The target was the eIF-4F 25 kDa subunit from Chromadorea, better known as eIF4E, the protein that recognizes the mRNA cap. Its binding site here was a largely helical surface, with a nonpolar patch bordered by polar side chains and loops.

Target sequence: MTTTDGEETNDEVNVVSEGSKTFDGKANAEKSGPEDSPPSHYIVPRHSLQYHWALWYLKADRSRDWEDCLRQVAVFGSVEDFWALYNHIQPASGLTWGSDYYLFKEGIKPMWEDENNVKGGRWLVVVDKQKRAQLLDHYWLELLMAVIGEQFEDSGEYICGAVVNVRQKGDKVSLWTRDSLRDDVNLRIGQILKAKLGIPDAEPIRYEVHKDSSARTSSMVKPRIVIPMKETRDKRI

Starting binder, a 69-residue minibinder: MKKYETFAFDSIEDAKKFLEELLKEEGKNFEVKKVQGAFELKDEKGNIIEVPILLAGNKVFITLFRLFQ

Folding the sequences together gives this model.
């Protein structure tokens, strides 16, 4: 018999696998970005990013090796695909304790041992435990947007990726850079980071060298850079 | 979740005007305020919706999926 099988199956599968934007973008959503003029029969408006980015997820699970807990979730290279991904996954505040998200340039593994990270470091933002509900997801999204949108001026080539660590003792949001010896570059990145996240001037952020963190037996790592600079703001109480 | 649209503008002010006009056309009485990294839409009942602002290249982007759902 006859007509029922082929049409339903074919249409739904194809639409979903192609990202499904055809039905949205045809008549009413007309792309306001004019430079992408694809073939006339199918238009999917996309605004390309400068890099492709990979999102990784690590879920803490004591029954598994950490390497088995780390997964690459997706790779994207457009504004639209970023939002499709971001709106589909859990917010950082919804992750279980011990979990991480990593957003790194495609081809850079989210490990300090990677050749792009090994001589680098990170800007570390510690989220006050009592302000978690107000700040964690805000800081994470602002950082993601600044990173993929290349909002670090001439210093964007030094950016490796962004990390959020969900921890009961205090969440962390970090921006990884490739060359810890470029104090001029890293200072400017940190200043922009602080501004983009809306971190109060008096609240410090710290730049830590990856090698120093891995080599110390102490729980405290001396930062290479602190914003704001010490000494001028020391409040003797 | 499947219904979202991304809009591109030359400036944050243009994006704000677009939002204000869209809300007015929908008959919705929202106050639109720029906050850190977003537009904050506050209705007469005090409910708040945030629309993130993504900057890339010389363009400003907003994505409207929460507004229509």

All structures and binding outcomes described here came from computational prediction, not from measurement.

In the starting complex, binder Leu54 lay against target Val79, Phe82, Trp83, Met145 and Ile148, and binder Pro52 against Trp83, Leu141 and Met145. Around them, binder Phe61 met target His47 and Val79, Thr63 met Trp83, and Phe65 met Asn87. Binder Leu55 and Gln36 supplied hydrogen bonds. Each candidate was built on the running best, initially this design, and compared with it.

The first candidate, A56K, was predicted to bind far more weakly. Binder Ala56, on a strand, had only grazed target Gly149 and Gln151. Lysine hydrogen-bonded to the backbone of target Ser48 and lay against Leu49 and Gly149, but the binder shifted and its Leu55 stopped packing against Gln151. Accommodating the long side chain may have cost more than the new contacts repaid.

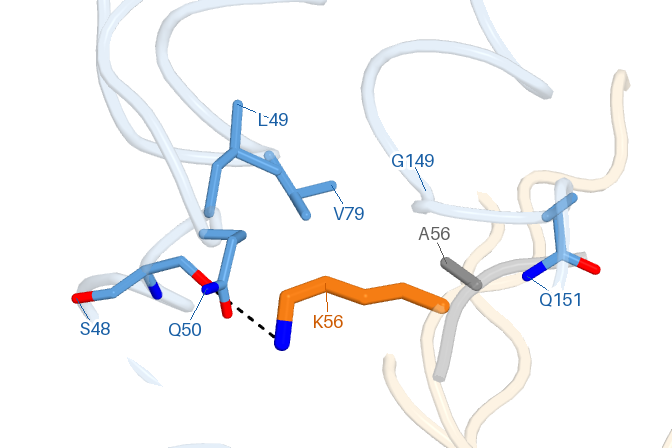
A56K near target Ser48, Leu49, Gly149 and Gln151, with the old side chain in gray, the new one in orange and target residues in blue. These views use one predicted model apiece and draw its polar contacts as dashes; the description keeps to bonds found in a majority of the models.

Together, G37T and L55A were inferior by the score. In a binder loop, Thr37 packed against and hydrogen-bonded to target Glu142, which glycine had scarcely reached. Ala55 kept leucine's backbone hydrogen bond and packing with target Gln151. The binder adopted a different pose, and neither substitution could be blamed individually.

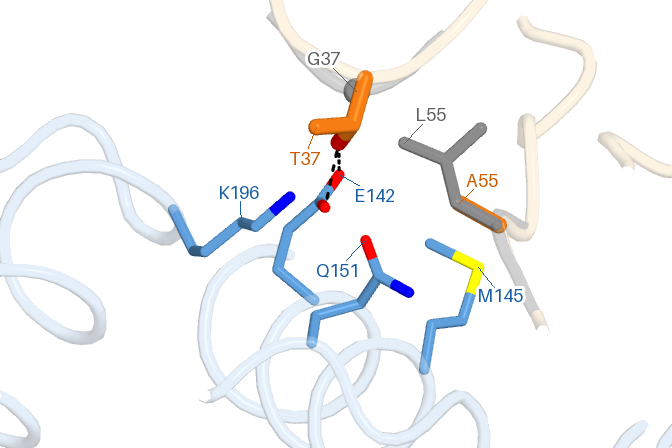
G37T and L55A near target Glu142, Met145 and Gln151, with the old binder superposed on the new pose.

Pairing Q36S with G57H was computed to be unfavorable. Binder Gln36 had reached from its loop to hydrogen-bond with the backbone of target Ala195 and Lys196 and rest against His138 and Gly198. Serine, probably too short, kept only glancing contacts. Binder His57 gained a hydrogen bond to the backbone of target Ser48, yet the pair lost ground.

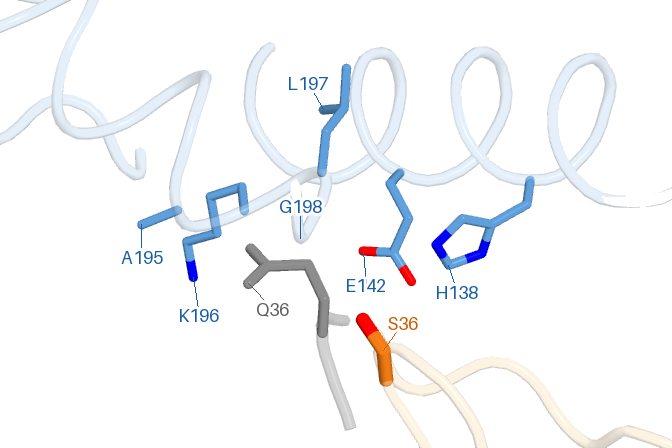
Q36S near target His138, Ala195, Lys196 and Gly198.

F61W was far inferior by the score. Binder Phe61 had extended from a strand onto target His47 and Val79, whereas the tryptophan candidate could not be placed with confidence. The larger double ring may not have fitted that space.

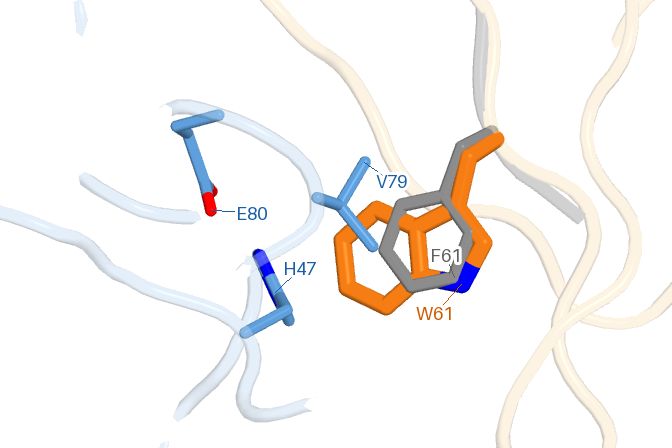
F61W beside target His47, Val79 and Glu80, superposed on the earlier pose.

With F65N, predicted binding was essentially unchanged. Binder Phe65, in a loop, had rested on target Asn87, while asparagine made no lasting contact. The ring apparently contributed little, and the running best stayed as it was.

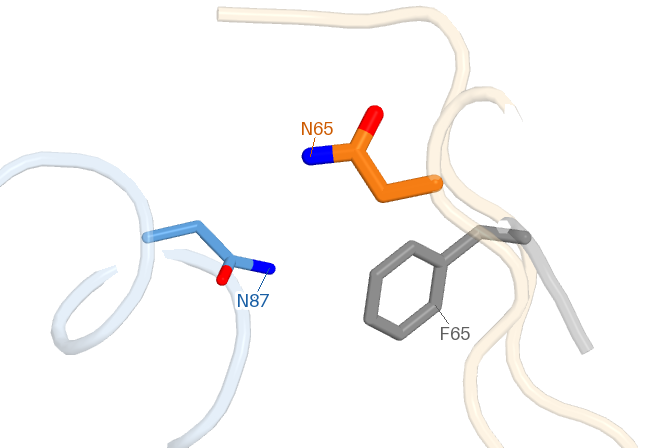
F65N beside target Asn87.

The candidate carrying M1L and F61M was predicted to bind much more weakly. Binder position 1 had no persistent target contact in either form. Met61 still met target His47 but lost Val79, and in the shifted pose binder Leu54 lost target Phe82. This suggested that a flexible chain was a poor substitute for the flat ring, although F61M was not tested alone.

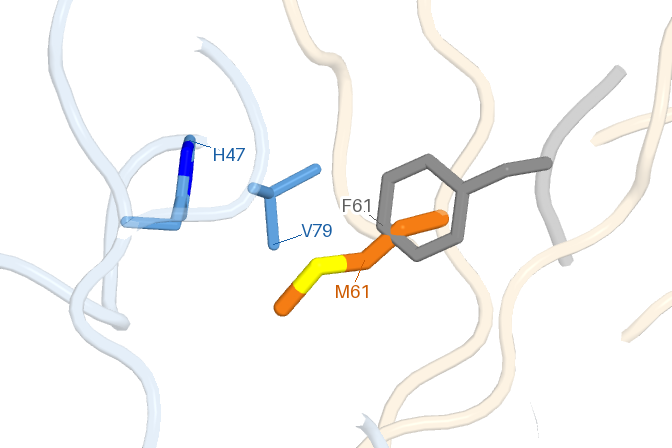
F61M beside target His47 and Val79.

K3A with L54E was computed to be strongly unfavorable. No reliable pose emerged. Binder Lys3 had made no stable target contact, but Leu54 had projected from its strand into the nonpolar patch. The likelier cause was therefore glutamate, whose charge is costly to remove from water and bury.

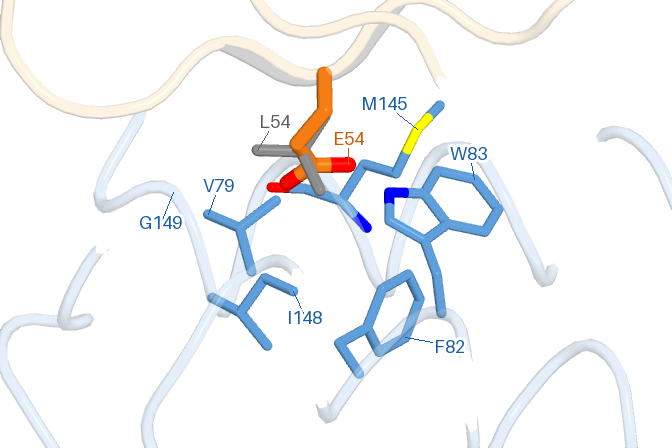
L54E among target Val79, Phe82, Trp83, Met145 and Ile148, superposed on the earlier pose.

For F61E, the prediction was much weaker binding. The binder's placement became uncertain. A carboxylate offers little of the nonpolar surface that phenylalanine had presented to target His47 and Val79.

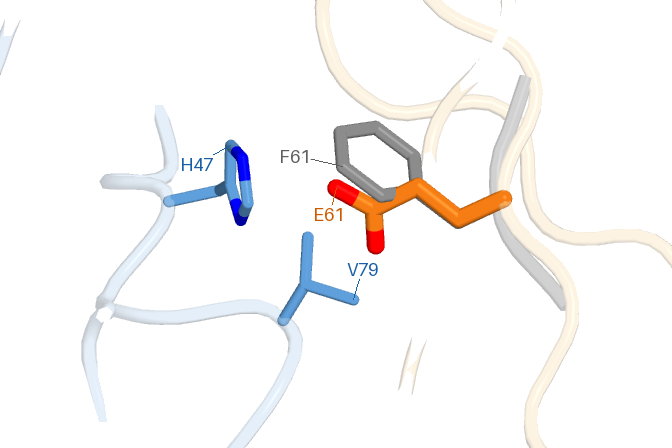
F61E beside target His47 and Val79, superposed on the earlier pose.

Combining L54K and F65T gave a candidate far inferior by the score. It too lacked a dependable pose. Since losing the contact between binder Phe65 and target Asn87 had been tolerated earlier, suspicion fell on Lys54. The patch around target Phe82 and Met145 seemed to accept neither sign of charge.

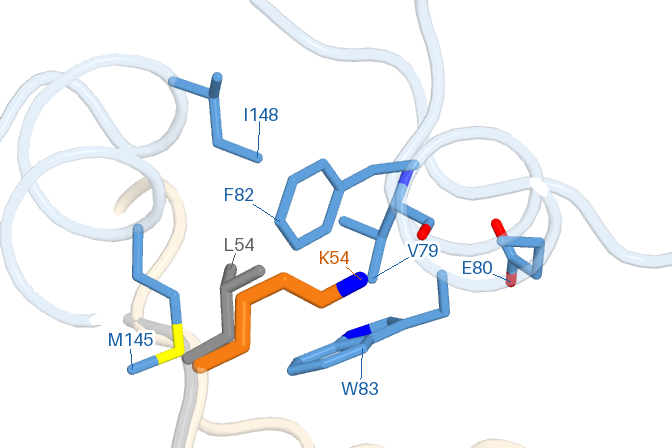
L54K among target Val79, Phe82, Trp83 and Met145, superposed on the earlier pose.

F61R plus F65W was predicted to weaken binding greatly. The complex could not be modelled with confidence. Arginine put a charge where the binder's ring had covered target Val79, a plausible cause, though added bulk near target Asn87 could also have mattered.

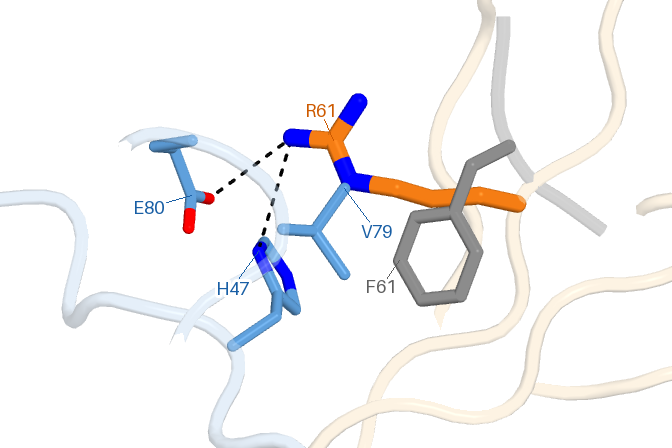
F61R near target His47, Val79 and Glu80.

When L55I accompanied F61R, the computed effect was again highly unfavorable. No trustworthy pose was found. Isoleucine moved the side-chain branch closer to the binder backbone near target Gln151, but the substitution shared with the previous candidate pointed more toward Arg61.

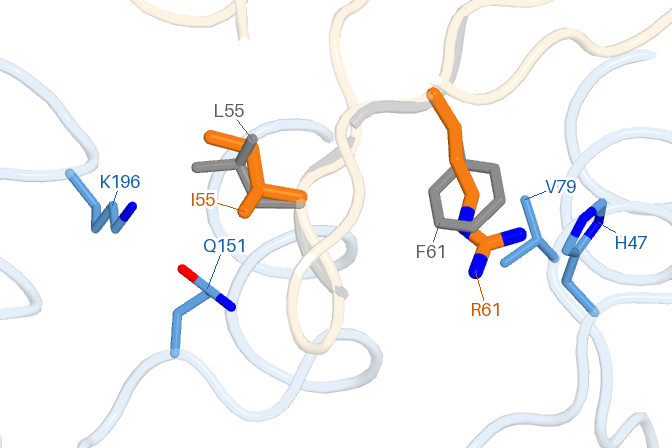
L55I and F61R near target His47, Val79 and Gln151, superposed on the earlier pose.

E5S left the score about level. Neither glutamate nor serine at this binder loop position engaged the target consistently, and the substitution was not kept.

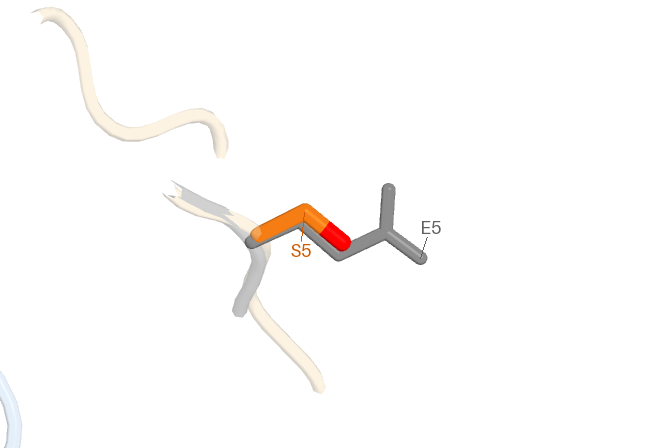
E5S with the old binder superposed on the new pose and no target residue near enough to draw.

L55T with F61Y was predicted to bind more weakly. Binder Thr55 preserved the backbone hydrogen bond and packing with target Gln151, and Tyr61 still covered target His47 and Val79. Binder Ala56 even gained contact with target Gly149 as the pose moved. These contacts did not explain the decline.

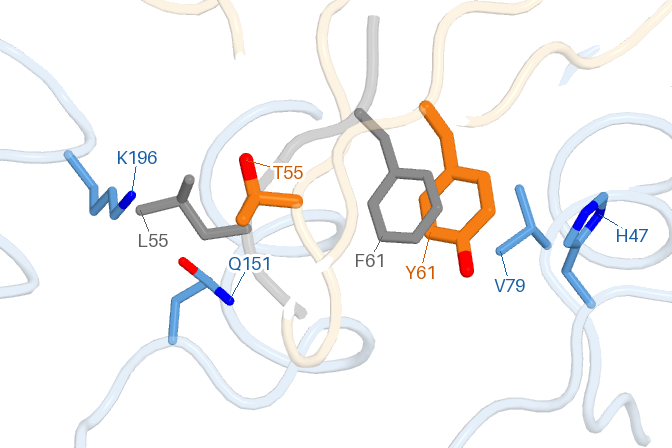
L55T and F61Y near target His47, Val79 and Gln151.

On its own, L55F was inferior by the score. Binder Phe55 retained both the packing and the backbone hydrogen bond with target Gln151. The pose shifted, but no lost contact accounted for the result. A backbone bond can survive a side-chain swap without making the side chains equivalent.

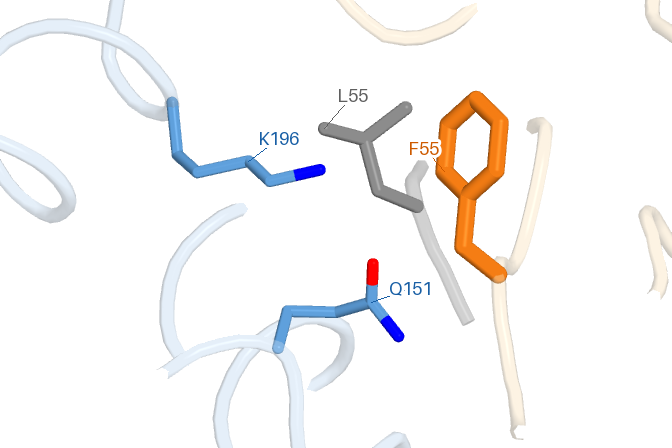
L55F beside target Gln151 and Lys196.

T63E was predicted to bind more tightly. Binder Thr63, on the same strand as Phe61, had packed against target Trp83. Glutamate kept that contact and added a hydrogen bond to target Asn87, with some movement of the binder. Its longer side chain probably let a polar tip reach the amide while its carbons stayed against the ring. This candidate became the running best.

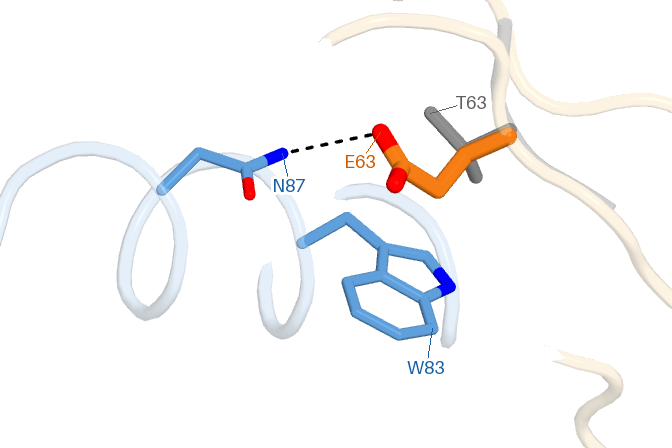
T63E beside target Trp83 and Asn87.

Built on that design, E25K with E63N was superior by the score. Binder position 25, in a helix, had no sustained target contact before or after. Asn63 kept both the Trp83 packing and the Asn87 hydrogen bond, so that bond did not require a charge. A neutral amide may be easier to bury, but the pair also made the binder more positive, and the contacts could not apportion the gain. Both substitutions were carried forward.

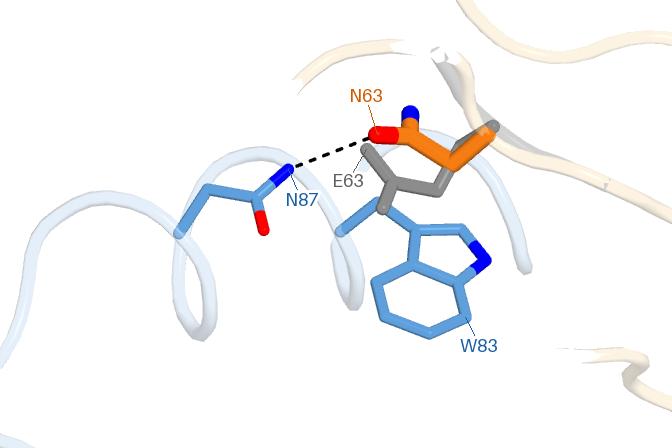
E63N beside target Trp83 and Asn87, with the old binder superposed on the new pose.

F61A, made on the new running best, was computed to be very unfavorable. Binder Ala61 lost target His47 and only brushed Val79, and the pose shifted. A methyl group presumably could not fill the space the ring had occupied.

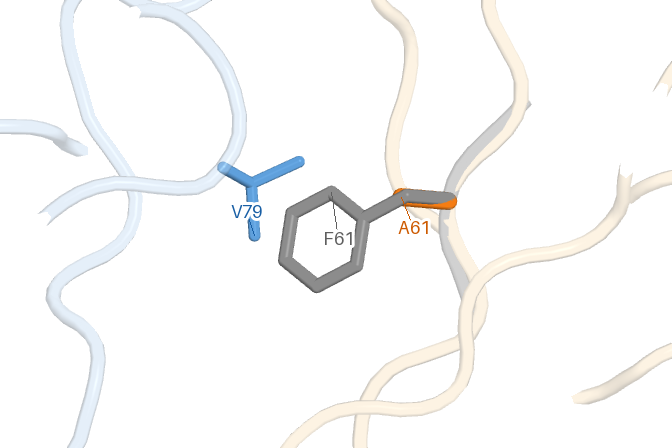
F61A beside target Val79, with the old binder superposed on the new pose.

The best design overall carried E25K and T63N, the latter reached by way of glutamate. It was predicted to bind far more tightly than the start, with a confidently modelled interface in which binder Thr6 also met target Glu80 and binder Ala8 met target His47.

Final binder sequence: MKKYETFAFDSIEDAKKFLEELLKKEGKNFEVKKVQGAFELKDEKGNIIEVPILLAGNKVFINLFRLFQ

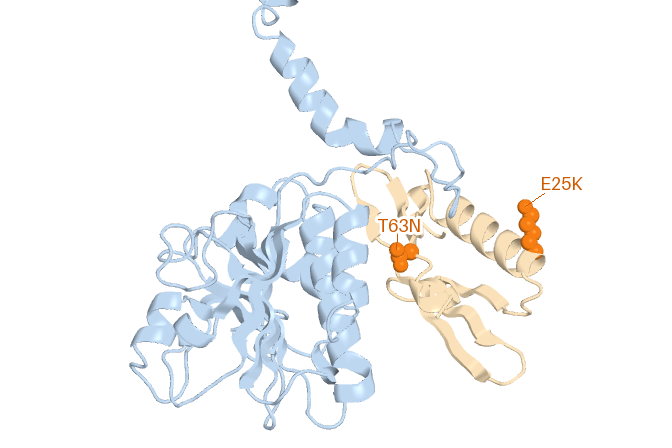
The final complex, with the target in pale blue, the binder in pale orange and side chains that differ from the start as orange spheres.

For this target, the predictions favored a nonpolar center with hydrogen bonds at its edges. They favored leucine at binder position 54, against target Val79, Phe82, Trp83, Met145 and Ile148, alongside the unvaried Pro52. At binder position 61, phenylalanine over target His47 and Val79 outscored every candidate with a smaller, larger, more flexible or more polar residue. Position 63 was best served by a polar side chain, such as asparagine, that both rested on target Trp83 and hydrogen-bonded to Asn87.

The predictions also favored retaining binder Leu55 beside target Gln151 and, less certainly, Gln36 against the backbone of target Ala195 and Lys196. Binder positions 5 and 65 tolerated the small polar residues tried alone. The substitutions to avoid were charges at binder positions 54 and 61 and lysine at 56, where a new hydrogen bond came with disturbed packing and much weaker predicted binding.